The target was the archaeal UPF0147 protein ENH28_04925: MTDEETKVEQICKVLSQLIEDTSVPRNIRRAAEEARTTLLNKGKDMGVRVSSAIYILEEISNDRNLPLHARTLIWNVSSELETIKI

The starting binder was a 120-residue nanobody, numbered here sequentially along its chain: EVQLVESGGRLVRTGGSLRLSCAASGLTYSDSVMSWFRQAPGKEREVVADILTDDPDTWHADFVKGRFTISRDNAKNTVYLQMNSLKPEDTAVYYCARFVSRGLKFSTHWGQGTQVTVSS

A model of the two together, with the target as the first chain:
Amino acid sequence: MTDEETKVEQICKVLSQLIEDTSVPRNIRRAAEEARTTLLNKGKDMGVRVSSAIYILEEISNDRNLPLHARTLIWNVSSELETIKI
Amino acid sequence: EVQLVESGGRLVRTGGSLRLSCAASGLTYSDSVMSWFRQAPGKEREVVADILTDDPDTWHADFVKGRFTISRDNAKNTVYLQMNSLKPEDTAVYYCARFVSRGLKFSTHWGQGTQVTVSS
């Protein structure tokens, strides 16, 4: 119930919107799912969880097949992740 | 620092129309997206429409296609959301957002929100 875990939960809800959107290419939806799984891994340090998720999302943010609305959600999630204190 | 101020939200009847405005101030950034989001009571914030700052490319969520149109007036540094054929389920706080990439850093700027209420 920490502030950081609350932010992670909110971020994961945004990632879920991307994962469930079939208009988004499968490689991007899979990366979003991987990022969400990483963020929900409470067995790891928060810094590791956040850094790994940012890395996954950064890689797909340069994808040429990235639709505009997927870019919006990925940029939103990435900026929110950068606000988490670790 | 970018500041976003939404305006235009009010009570309207089902079937009515409304135009929201989002005035941006601050430095202009390339490779940015302006967006409208909405959040209804007890629901998650969801993206409604997006527009690129340097390109007329736009996107609209399926639940508003044919009814809402995002547009931009670059001279006024303002983004609009024209909302037609309004339904009670469109009732929400509408937020303007600007997403910016600077190298490997991402930033998001949110407005304060403007309330739209659609009565039966």
């Amino acid at each position: 119930m920490t502030d950081e875990e609350t932010k992670v939960e909110q971020i994961c809800k945004v990632l879920s919107q991307l994962i469930e959107d079939t208009s988004v290419p499968r490689n991007i939806r899979r990366a979003a799912e991987e990022a969400r799984t990483t963020l929900l891994n409470k067995g790891k340090d928060m810094g590791v969880r956040v850094s790994s998720a940012i890395y996954i999302l950064e890689e797909i943010s340069n994808d040429r097949n990235l639709p505009l609305h997927a870019r919006t959600l990925i940029w939103n999630v990435s900026s929110e992740l950068e606000t988490i204190k670790i | 620092e970018v500041q976003l101020v939404e305006s235009g939200g009010r009570l309207v009847r089902t079937g009515g129309s409304l135009r929201l405005s989002c005035a941006a101030s601050g430095l202009t950034y390339s490779d940015s997206v302006m967006s409208w989001f909405r959040q209804a009571p007890g629901k998650e914030r969801e993206v409604v429409a997006d527009i690129l700052t340097d390109d007329p490319d736009t996107w609209h969520a399926d639940f508003v296609k044919g009814r809402f149109t995002i547009s931009r007036d670059n001279a006024k540094n303002t983004v609009y959301l024209q909302m037609n054929s309004l339904k009670p389920e469109d009732t929400a706080v509408y937020y303007c957002a600007r997403f910016v990439s600077r190298g490997l850093k991402f930033s998001t700027h949110w407005g304060q929100g403007t309330q739209v209420t659609v009565s039966s």

The site was a helical surface centered on target residues L68, T72 and W75. The nanobody's V33, D50, L52 and W59 gathered around target L68, its CDR3 loop covered target W75, and its framework residues E44 and R45 reached target K13 and Q17. All structures and binding effects were computed rather than measured, and may be in error.

The first step, V100T, added a hydroxyl at a CDR3 position that only grazed target W75. It was predicted to be neutral. Threonine stayed just as peripheral, and the starting design remained the running best.

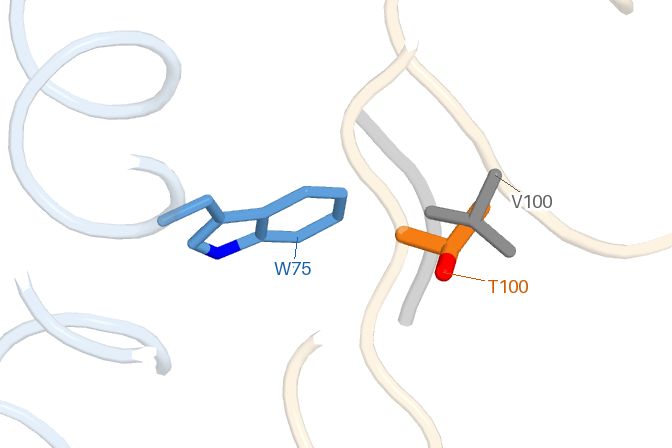
V100T beside target W75, with the old side chain in gray, the new one in orange and the target residue in blue. Here and below, any dashes link polar atoms that lie close in one sampled model; the description keeps to bonds found in a majority of the models.

V100K replaced the same valine, at the edge of target W75, with a long, positively charged side chain. Computed binding held level. Lysine hardly engaged W75, and a new backbone hydrogen bond between binder F106 and target E82 brought no evident advantage.

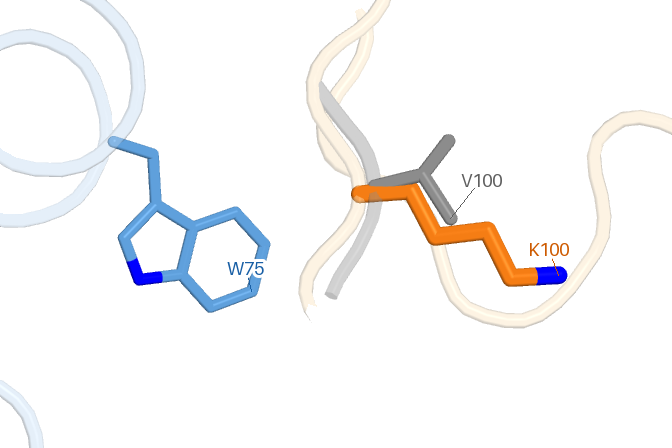
V100K shown with target W75.

In CDR2, D57S removed a negative charge from a residue in marginal contact with target L68. The variant ranked alongside the running best. Serine was equally marginal, suggesting that the charge contributed little.

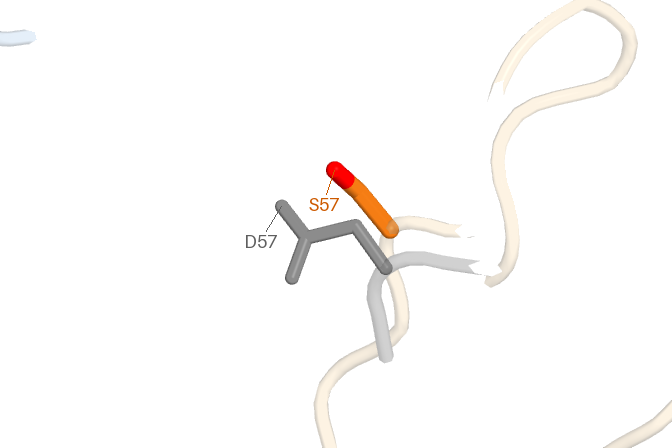
D57S, with no target residue near enough to be drawn.

V33Y put an aromatic ring in CDR1, where valine rested against target L68. The mutation was predicted to be deleterious and was dropped. The complex could not be modelled reliably, so its contacts were unknown, but tyrosine may have been too bulky for the space.

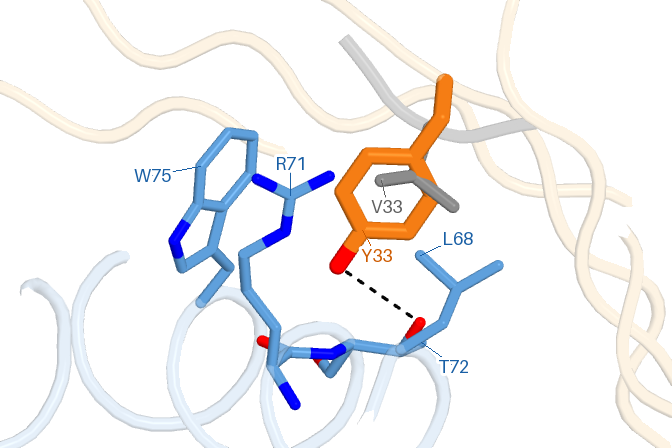
V33Y with target L68, R71, T72 and W75.

L104F enlarged a CDR3 leucine that brushed target E58 and E82. It was computed to be neutral. Phenylalanine lay against E58, while the salt bridge between binder E44 and target K13 disappeared. The two changes may have cancelled, or both may have been minor.

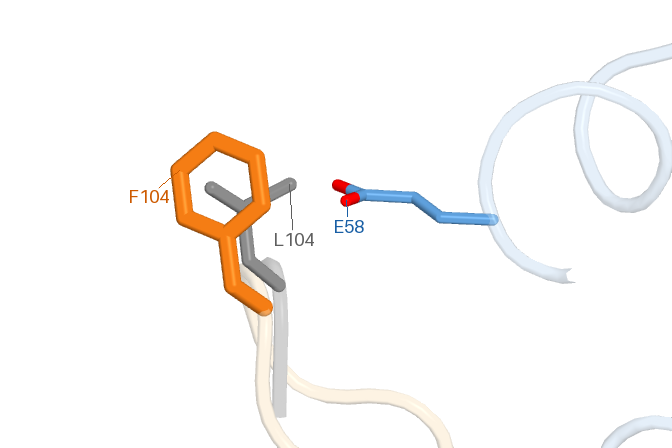
L104F next to target E58.

L104W tried a still larger ring in place of that leucine on the fringe of target E58 and E82. The ranking was essentially unchanged. Tryptophan also leaned on E58, this time with the salt bridge intact, which suggested that covering this glutamate with an aromatic ring was worth little.

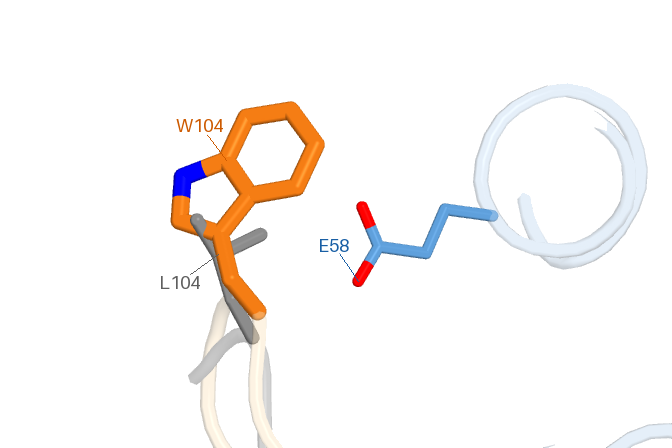
L104W next to target E58.

D31V exchanged a CDR1 aspartate that skimmed target W75 for a hydrophobic residue. Computed binding went neither up nor down. Valine also made only slight contact, probably too little to benefit from the nonpolar ring.

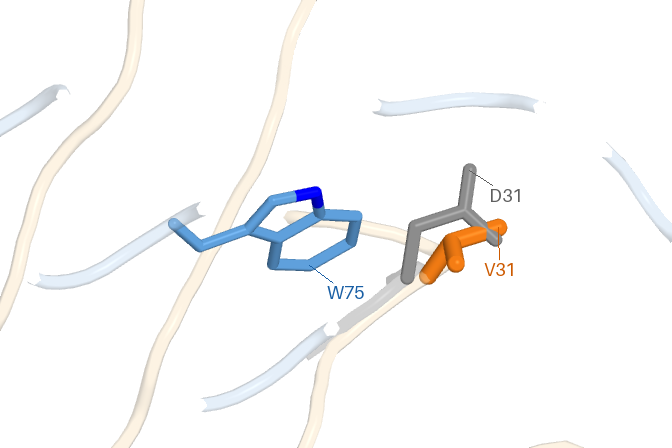
D31V shown with target W75.

V100R placed arginine where the CDR3 valine lightly met target W75. It was predicted to be neutral. Although arginine can stack on tryptophan, the contact stayed faint, as it had with threonine and lysine, so this position seemed to lie outside the working interface.

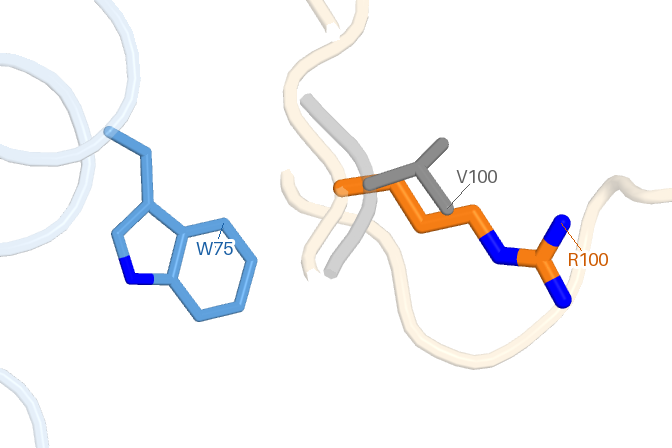
V100R shown with target W75.

S101L substituted a larger, nonpolar side chain for a CDR3 serine that sat against target W75. The variant ranked about the same as the running best. Leucine kept that contact and binder F106 gained one with target S61, so the extra bulk was apparently accommodated without being useful.

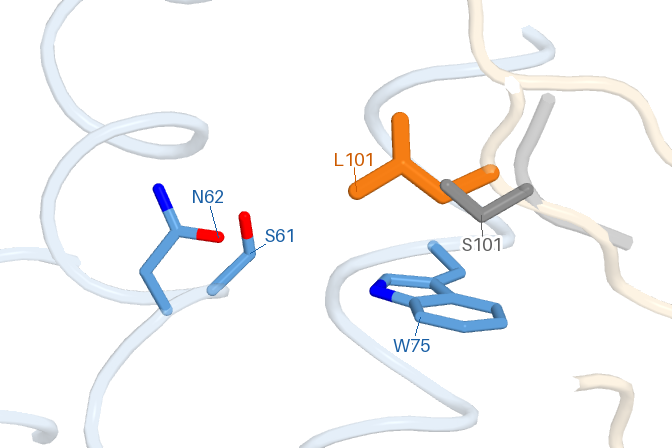
S101L with target S61, N62 and W75.

D50T altered a CDR2 aspartate that contacted target L68 and T72 and formed a hydrogen bond with the latter. The net effect was computed to be neutral. Threonine kept the L68 contact and the hydrogen bond but lost the packing against T72. Elsewhere, binder S35 gained a hydrogen bond to target T72 and binder F106 reached target S61, while binder V33 lost its contact with L68. These gains and losses may have balanced, and the starting design was still the running best.

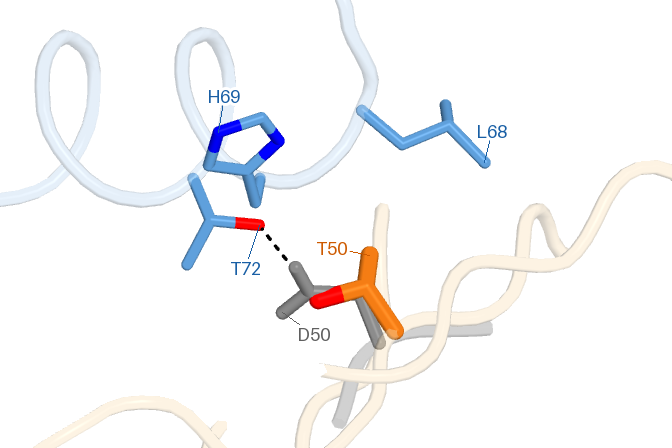
D50T with target L68, H69 and T72.

F99L placed a smaller, aliphatic side chain in CDR3, where phenylalanine lay against target T72, W75 and N76. Computed binding went up sharply, and the variant became the running best. Leucine met the same residues, while binder T108 gained a hydrogen bond to target N76 and binder F106 contacted target S61. Leucine plausibly fitted the helix better than the rigid ring and let the loop settle. The S61 contact was unlikely to be the explanation alone, since it had also appeared in neutral variants.

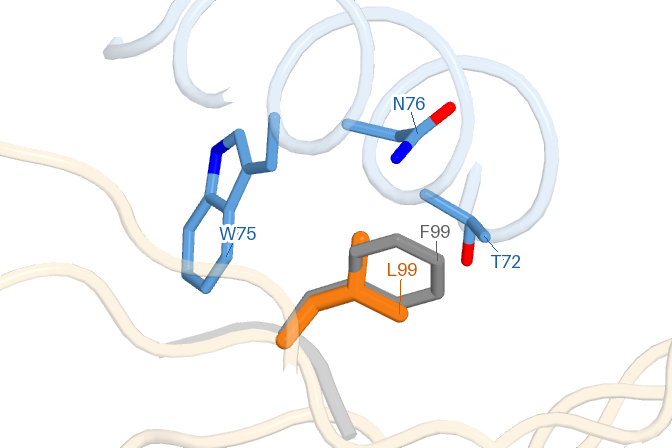
F99L with target T72, W75 and N76.

On the F99L background, I51L moved the branch point of a CDR2 side chain that scarcely reached target L68. The mutation was predicted to be neutral and was not kept. Leucine engaged L68 no further, consistent with a minor role at the interface.

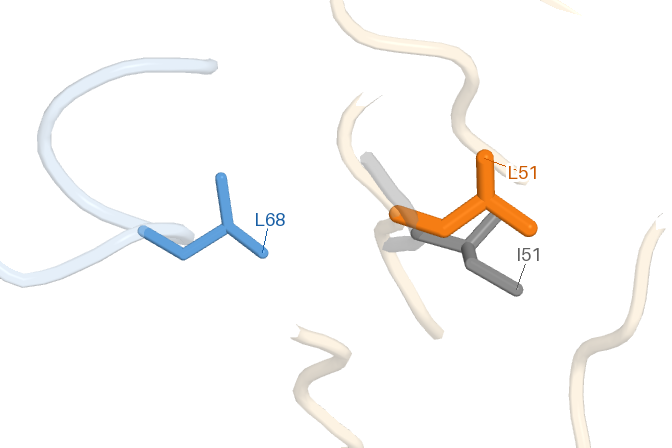
I51L shown with target L68.

V33I added one carbon to the CDR1 valine, which in the running best contacted target L68 and W75. It was computed to be favorable and was carried forward with F99L. Isoleucine retained both contacts and extended to target R71, whose long side chain offers some nonpolar surface. Taken with the tyrosine result on the starting background, this suggested room for a modest aliphatic extension but not for a large ring.

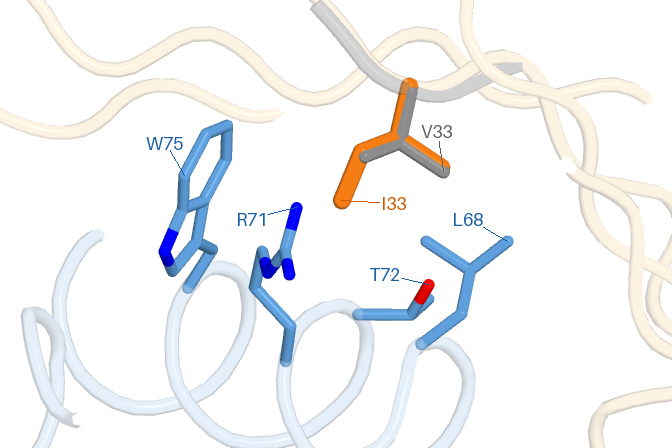
V33I with target L68, R71, T72 and W75.

L99A shortened the CDR3 leucine spanning target T72, W75 and N76 to a methyl group. The variant ranked far worse, and leucine was retained. Alanine reached only W75, probably leaving a gap over T72 and N76. Of the three residues compared here, the intermediate size of leucine appeared to fit best.

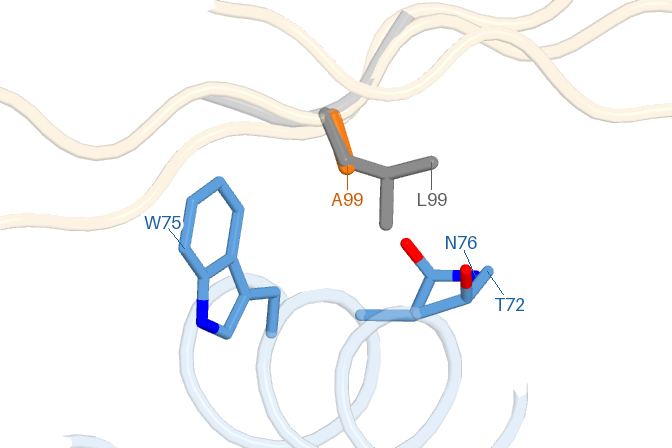
L99A with target T72, W75 and N76.

L52G removed a CDR2 side chain that rested on target L68. Computed binding went down steeply, and the mutation was discarded. Glycine made almost no contact with L68, and the nanobody adopted a different pose. Lost hydrophobic packing was a likely cause, although greater backbone flexibility could also have contributed.

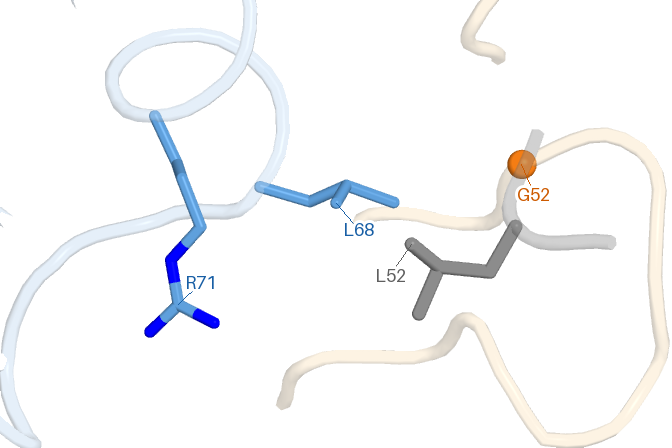
L52G with target L68 and R71.

D31T introduced an uncharged polar residue at the CDR1 aspartate on the periphery of target W75. It was predicted to be neutral, leaving the running best unchanged. Like valine earlier, threonine only grazed the ring, which probably explained why the choice of side chain mattered so little.

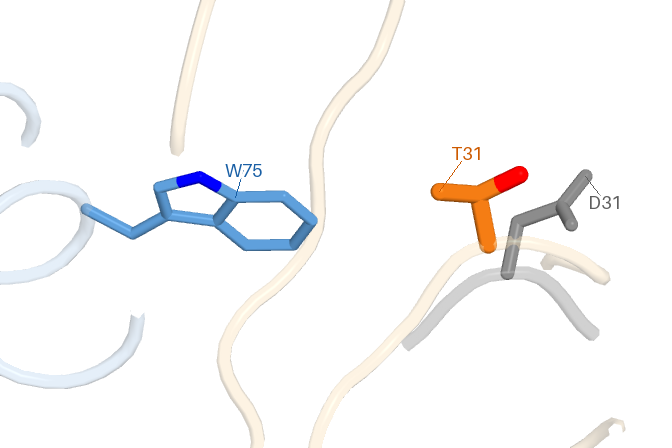
D31T shown with target W75.

The best design overall carried V33I and F99L, had a confidently predicted interface, and ranked far better than the start: EVQLVESGGRLVRTGGSLRLSCAASGLTYSDSIMSWFRQAPGKEREVVADILTDDPDTWHADFVKGRFTISRDNAKNTVYLQMNSLKPEDTAVYYCARLVSRGLKFSTHWGQGTQVTVSS

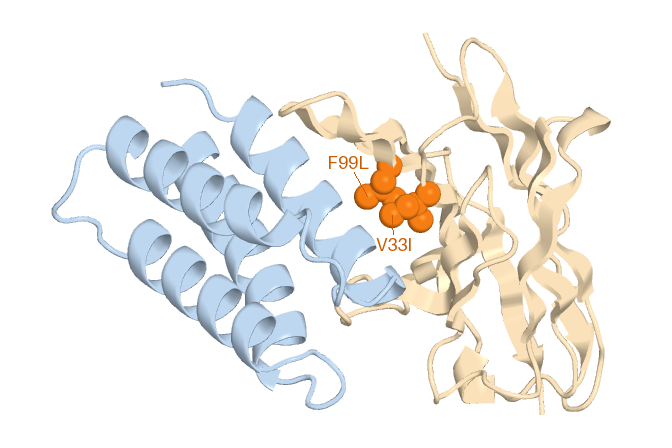
The final complex, with the target in pale blue, the binder in pale orange and the side chains changed by V33I and F99L as orange spheres.

Overall, the predictions favored well-fitted aliphatic side chains against the target surface formed by L68, T72 and W75. In the binder, that meant leucine at 99, isoleucine at 33 and retention of leucine at 52. Position 50 accepted aspartate or threonine, both of which formed a hydrogen bond with target T72. Around this core, binder F37 and V47 met target L73, binder W59 contacted target L68 and H69, binder F106 covered target S61, W75, S78 and S79, and binder T108 formed hydrogen bonds with target N76 and S79. These binder residues, like E44 and R45, were never mutated, so their importance was inferred only from the modelled structure.

The mutations tried at binder positions 31, 51, 57, 100, 101 and 104 made little predicted difference, whether they altered charge, shape or bulk. What the predictions disfavored was a size mismatch in the core: the aromatic rings tried at 33 and 99, or side chains cut too short at 52 and 99.